Biochemist: How does a binder grip a surface crowded with flexible, well-hydrated arginines and lysines, with hydrophobic side chains scattered between them? That is the problem posed by small ribosomal subunit protein bS16 from Francisella philomiragia subsp. philomiragia.

The target is: MVVIRMARGGAKKRPFYRIVVADKRSPRDGRFIEKLGFFNPLAKGGEERLKLDVAKAEAWLAKGAQPSDRVASLIKEAKKVA

The starting minibinder, 93 residues long, is: HSEEEEEEEARRRRRVRIAQDAINDPEFIRQVIQRARELAGGGPLTDDIIFAAGDMLIEELIEQRMGEEEEDAAAMDKIFAIIDKLIAKIMAQ

Predicted starting complex, target first:
Amino acid sequence: MVVIRMARGGAKKRPFYRIVVADKRSPRDGRFIEKLGFFNPLAKGGEERLKLDVAKAEAWLAKGAQPSDRVASLIKEAKKVA
Amino acid sequence: HSEEEEEEEARRRRRVRIAQDAINDPEFIRQVIQRARELAGGGPLTDDIIFAAGDMLIEELIEQRMGEEEEDAAAMDKIFAIIDKLIAKIMAQ
């Protein structure tokens, strides 16, 4: 089963999250099939808070990939600004 | 089936339990709000900032109680959902 979830990608004291497509059965080592973007909750100045390839995300959803609740909200948000 | 797999699953459940207990502890909630205010630097407390603060403090608790742990994507998914519940509690006040 394929999922779309957040994975940590930044420093331990500065949270930053990658948005990735992964196999649910392989949760170890942070392995993933494809990176779709990132979510930076502490973005400041010219930093991007959310960068997400919406077209790729929707293609995976159409194939039956299951997003986490937070990822589903981020995809919805990204579609509004597209 | 192996003892190693059972121990790994037990450690995964312990991480999740630490997070679940933390968001029901009024002292922990106060600590999250304080950390979020520090991260905001005088700006408004947003859901994003509270999420980051909650994640930082939960990972600090896990490190204190379990030591350095290898990342576990299944545990992280559950912990992120728990943090979203924490945000809902804070924003409802």

Structural biologist: Every structure and binding outcome here is computed rather than measured. Each variant is built on the best design so far, the incumbent, and compared with it.

Biochemist: Is the variant with E8R, D55E and A73P predicted to gain or lose affinity?

Structural biologist: Predicted to gain, so it becomes the incumbent. In helix 3, Glu55 keeps the aspartate's salt bridge to target Arg8 and hydrogen bond to Tyr17, and its longer chain also rests against that arginine. Pro73 in helix 4 gives up a backbone hydrogen bond to target Pro27 but adds contact with Arg28. The binder's own Arg8 replaces a salt bridge to Arg28 with a like-charge approach, while binder Glu63 and Glu70 pick up bridges to target Lys12 and Arg28. No single swap can take the credit.

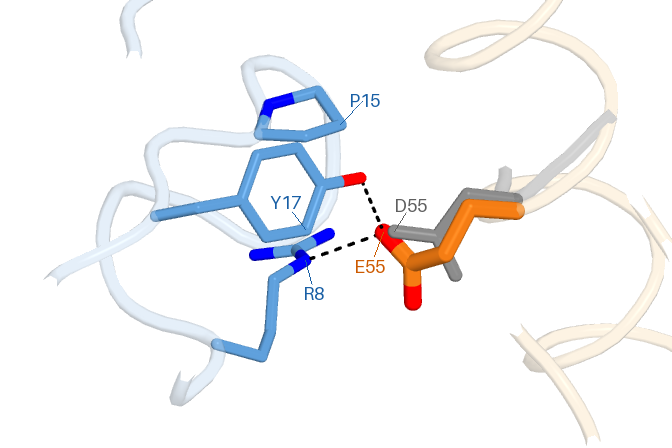
D55E near target Arg8, Pro15 and Tyr17, with the old side chain gray, the new one orange and target residues blue. Only one of the repeated predictions is pictured each time, with dashes for its possible hydrogen bonds; the text goes by what most predictions agree on, which may be fewer bonds.

Biochemist: Before I put E71T, A74E and D77V on the order sheet, do they hurt binding?

Structural biologist: No, they are predicted to help, and all carry forward. Binder Glu74 lies against target Lys24, where alanine only grazed Arg5. Val77 keeps the aspartate's packing against Arg5 without its salt bridge, and loop position 71 stays peripheral. That bridge seems dispensable in this combination.

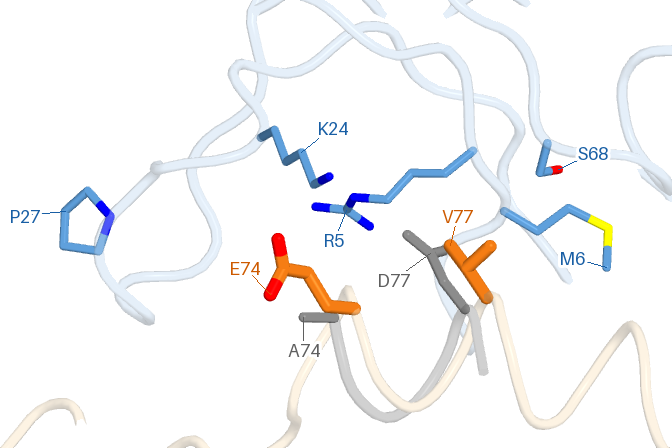
D77V and A74E with target Arg5, Met6, Lys24, Pro27 and Ser68.

Biochemist: Does M56S leave affinity intact?

Structural biologist: Predicted affinity actually increases, giving a new incumbent. The methionine in helix 3 leans on target Lys13 and Pro15. Serine keeps the Pro15 contact and hydrogen-bonds to the backbone of target Lys12, so a small hydroxyl group may suit this loop better. Binder Arg35 also settles against Lys13, despite their like charges.

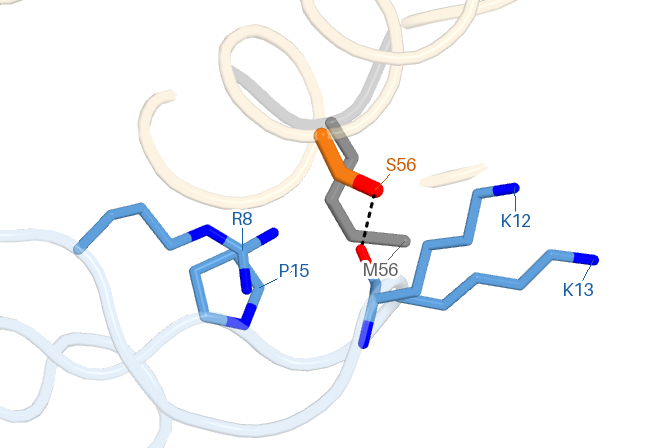
M56S with target Arg8, Lys12, Lys13 and Pro15.

Biochemist: Would you expect T71H to gain or lose affinity?

Structural biologist: Neither is expected, so the incumbent stays. Threonine in this binder loop touches target Asp29. Histidine also reaches target Arg8, as does binder Met76, but the added contact brings no evident benefit.

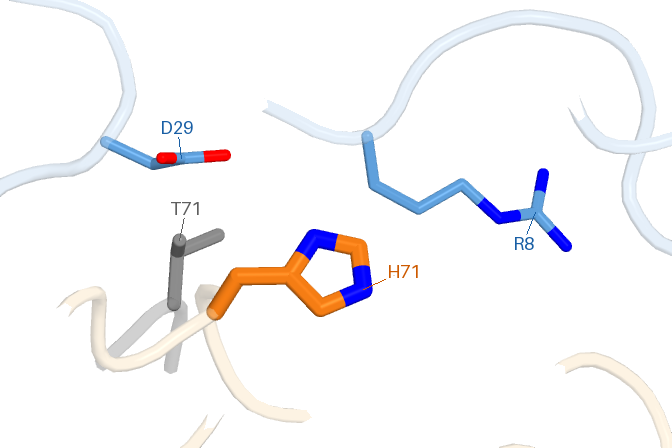
T71H with target Arg8 and Asp29.

Biochemist: If I order I49A, does binding suffer?

Structural biologist: No, it is modelled as essentially neutral, and the incumbent keeps Ile49. That helix 3 side chain only brushes target Pro41 and Leu42, and alanine still grazes Leu42, so there is probably little to lose.

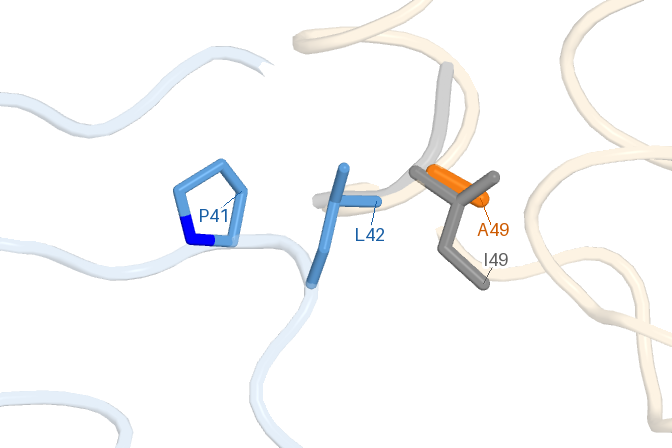
I49A with target Pro41 and Leu42.

Biochemist: Do R35K, L39Y and G41A preserve affinity?

Structural biologist: No, predicted affinity drops sharply. In helix 2, Lys35 loses the arginine's contact with target Lys13. Tyr39 sits against target Leu42 as leucine does and adds a hydrogen bond to the Lys13 backbone. Binder position 41 has no lasting contact either way, though replacing a loop glycine could strain the backbone. The contacts alone don't explain so large a loss.

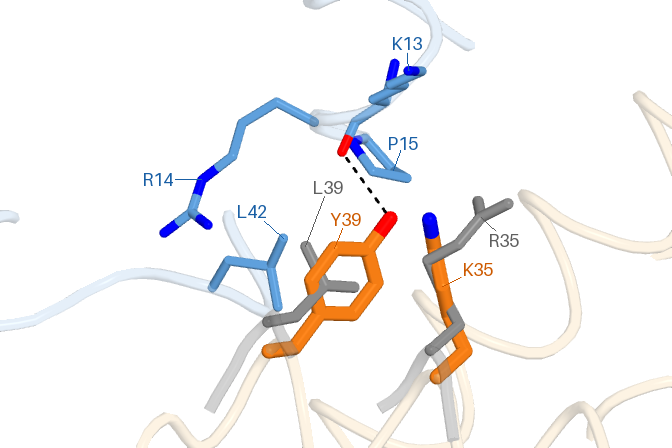
L39Y and R35K with target Lys13, Arg14, Pro15 and Leu42.

Biochemist: Which way is affinity expected to move with F51L, E59W and E70K?

Structural biologist: It is expected to fall, by a lot. Binder Phe51 nestles against target Met6, Tyr17 and Arg70, whereas leucine scarcely reaches that arginine. Trp59 and Lys70 forfeit the salt bridges to target Arg8 and Arg28. The binder also shifts, and its Glu74 leaves target Lys24. Aromatic packing and charge pairing go together here, so their costs can't be separated.

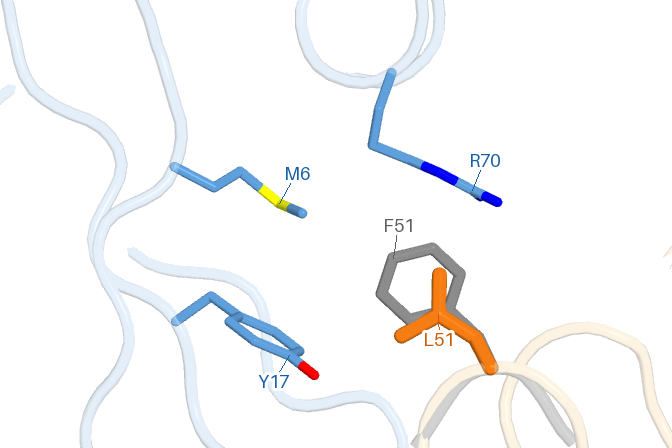
F51L with target Met6, Tyr17 and Arg70.

Biochemist: Before I order R35W, E70D and P73R, do they hurt binding?

Structural biologist: Yes, predicted binding suffers badly. The variant has no reliable placement, so its contacts are unknown. In the incumbent, Arg35 touches target Lys13, Glu70 pairs with Arg28, and Pro73 fits against Arg5 and Pro27. An arginine replacing that proline might be repelled by Arg5, but any of the swaps could contribute.

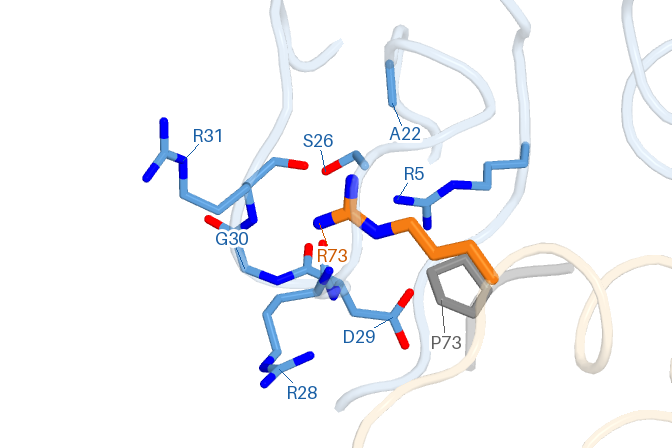
P73R laid onto the incumbent's pose, near target Arg5, Ser26, Arg28 and Asp29.

Biochemist: Does affinity survive R35M, D48Y and E55Y?

Structural biologist: No, computed affinity falls steeply, and the binding arrangement becomes uncertain. The incumbent's Asp48 lies against target Phe39 and Pro41 and pairs with Arg49, while Glu55 engages target Arg8 and Tyr17. Bulky, neutral tyrosines cannot make those salt bridges, which plausibly matters, though Met35's share is unknown.

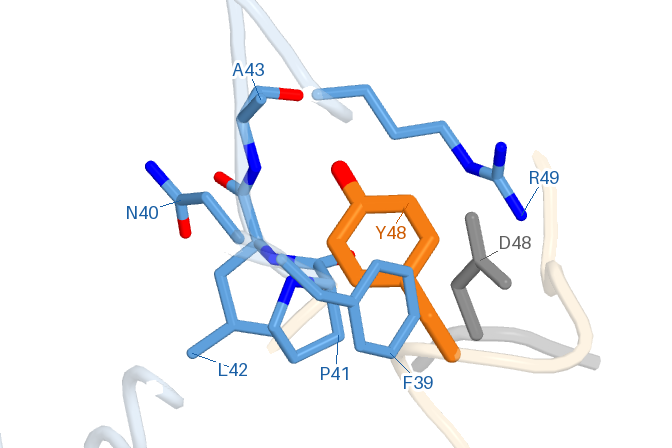
D48Y laid onto the incumbent's pose, near target Phe39, Pro41, Leu42 and Arg49.

Biochemist: Do you expect a gain or a loss from L39I, A40E and E59K?

Structural biologist: A large loss is expected, and no dependable complex emerges. Lys59 puts a positive charge where glutamate pairs with target Arg8, which may be repulsive. The helix 2 swaps also alter Leu39, which rests on target Leu42, and Ala40, which skims Lys44, so the charge reversal is only a suspect.

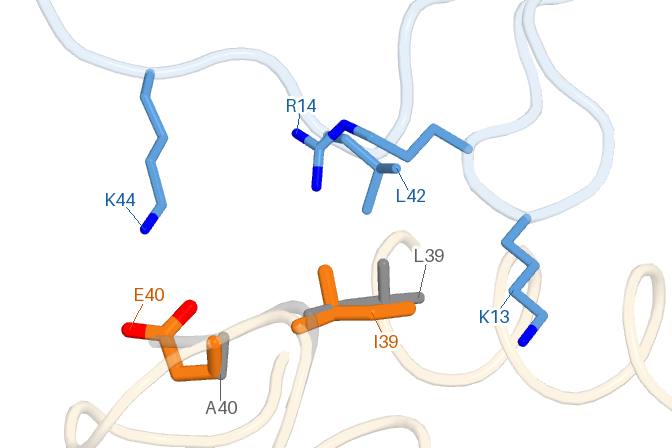
L39I and A40E laid onto the incumbent's pose, with target Lys13, Arg14, Leu42 and Lys44.

Biochemist: Suppose L39I, D48E and A52S go on the order sheet. Is binding harmed?

Structural biologist: Yes, severely in the prediction, which cannot place the binder with confidence. The incumbent's Ala52 tucks against target Pro15, Pro41 and Leu42, with binder Leu39 and Asp48 flanking that patch. A hydroxyl, altered branching or a longer acid could each upset a close fit, conservative as the swaps look.

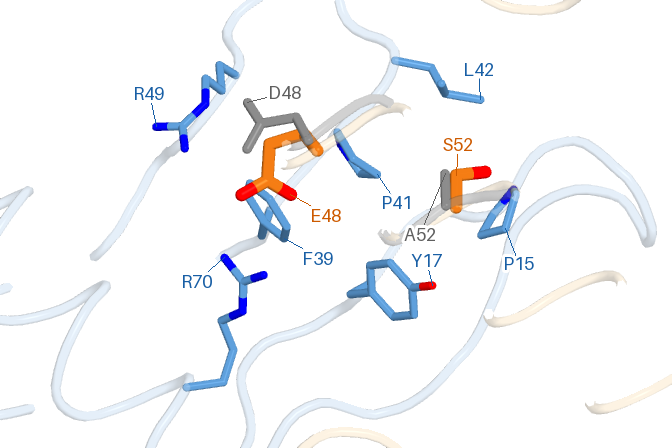
D48E and A52S laid onto the incumbent's pose, near target Pro15, Phe39, Pro41, Leu42 and Arg49.

Biochemist: Do E59T, E74K and V77L leave affinity intact?

Structural biologist: No, predicted affinity drops a long way. Thr59 loses the bridge to target Arg8. In helix 4, Lys74 and Leu77 make only glancing contact with target Lys24 and Arg5, where their predecessors pack. Binder Arg8 gains contact with target Arg28, but removing acids and adding a lysine probably suits this basic surface poorly.

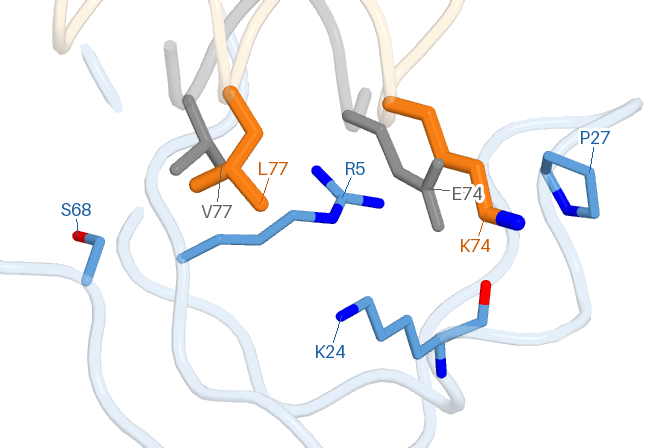
V77L and E74K with target Arg5, Lys24, Pro27 and Ser68.

Biochemist: Is E55V alone predicted to gain or lose affinity?

Structural biologist: Predicted to lose heavily. Valine can make neither the salt bridge to target Arg8 nor the hydrogen bond to Tyr17, and hardly reaches the ring. Binder Val77 also leaves target Arg5, although Phe51 gains contact with target Phe39. This isolated swap suggests that the carboxylate at 55 is an anchor.

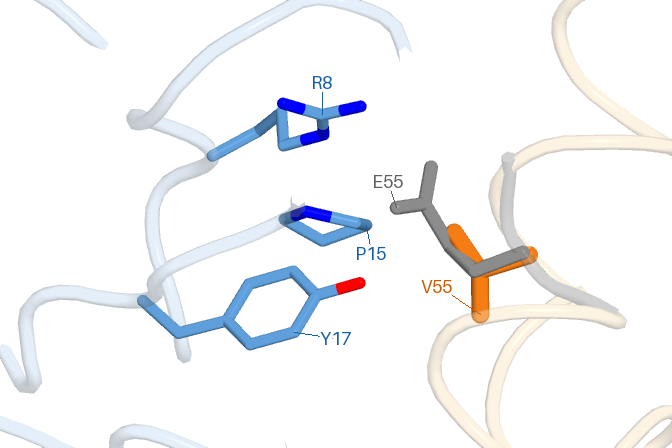
E55V with target Arg8, Pro15 and Tyr17.

Biochemist: Before I order E70K by itself, does it hurt binding?

Structural biologist: No, it is predicted to be essentially neutral, and the incumbent stands. The binder loop loses its bridge to target Arg28, and lysine finds no lasting partner. Perhaps an exposed ion pair barely repays its desolvation. That points toward F51L or E59W in the earlier variant containing this swap.

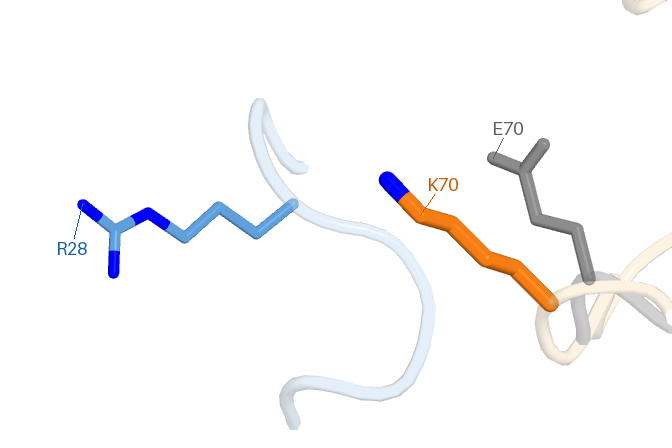
E70K with target Arg28.

Biochemist: Does affinity hold with V16I, L39Y and F80Y?

Structural biologist: No, modelled affinity drops. Binder position 16 stays off the interface, and Tyr80 keeps phenylalanine's contacts with target Met6 and Tyr17. Tyr39 still meets target Leu42 and adds backbone hydrogen bonds involving Lys13 and Lys44. These contacts don't account for the decline.

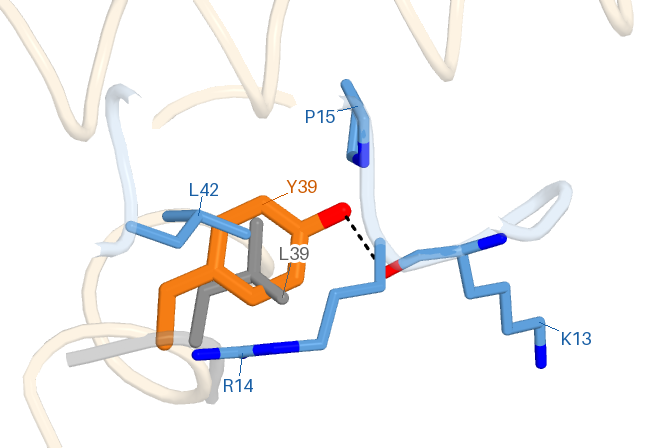
L39Y with target Lys13, Arg14, Pro15 and Leu42.

Biochemist: Does predicted affinity rise or fall with A40Y, T71N and P73W?

Structural biologist: It is predicted to fall. Tyr40 only skims target Lys44, as alanine does. Asn71 trades threonine's packing against target Asp29 for a faint touch on Pro27, and Trp73 keeps proline's partners, Arg5 and Pro27. Losing the loop contact or proline's rigidity might be responsible.

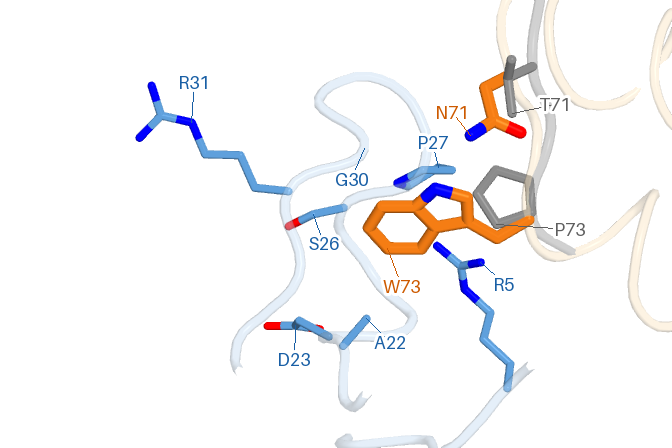
P73W and T71N near target Arg5, Ala22, Ser26 and Pro27.

Biochemist: Which design comes out best overall?

Structural biologist: The one carrying E8R, D55E, M56S, E71T, A73P, A74E and D77V. It is predicted to bind far better than the start, with a confidently modelled interface.

Its sequence is: HSEEEEEREARRRRRVRIAQDAINDPEFIRQVIQRARELAGGGPLTDDIIFAAGESLIEELIEQRMGEEETDPEAMVKIFAIIDKLIAKIMAQ

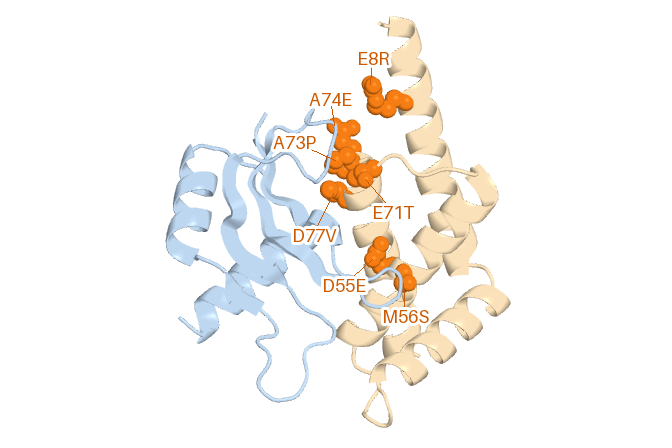
The whole final complex, with the target pale blue, the binder pale orange and side chains that differ from the start as orange spheres.

Biochemist: So what does this target want from a binder?

Structural biologist: The predictions favor acids arranged around a close-fitting hydrophobic center. Binder Glu55, engaging target Arg8 and Tyr17, has the clearest support. Binder Asp48, Glu59, Glu63 and Asp84 pair with target Arg49, Arg8, Lys12 and Arg70, respectively, though none is tested alone. Binder Phe51 and Phe80 cover target Met6 and Tyr17, while Leu39 and the small Ala52 meet the patch around target Leu42. Serine is favored over methionine at 56, beside the target's Lys12 backbone, and compact Pro73 and Val77 sit against target Arg5.

The predictions tolerate the individual swaps at binder positions 49, 70 and 71. They argue against removing the acid at 55 and, less directly because the swaps come in groups, against replacing Asp48 or Glu59 or reshaping positions 39, 51, 52 and 73. Extra bulk or an extra hydrogen bond is no guarantee of better predicted binding.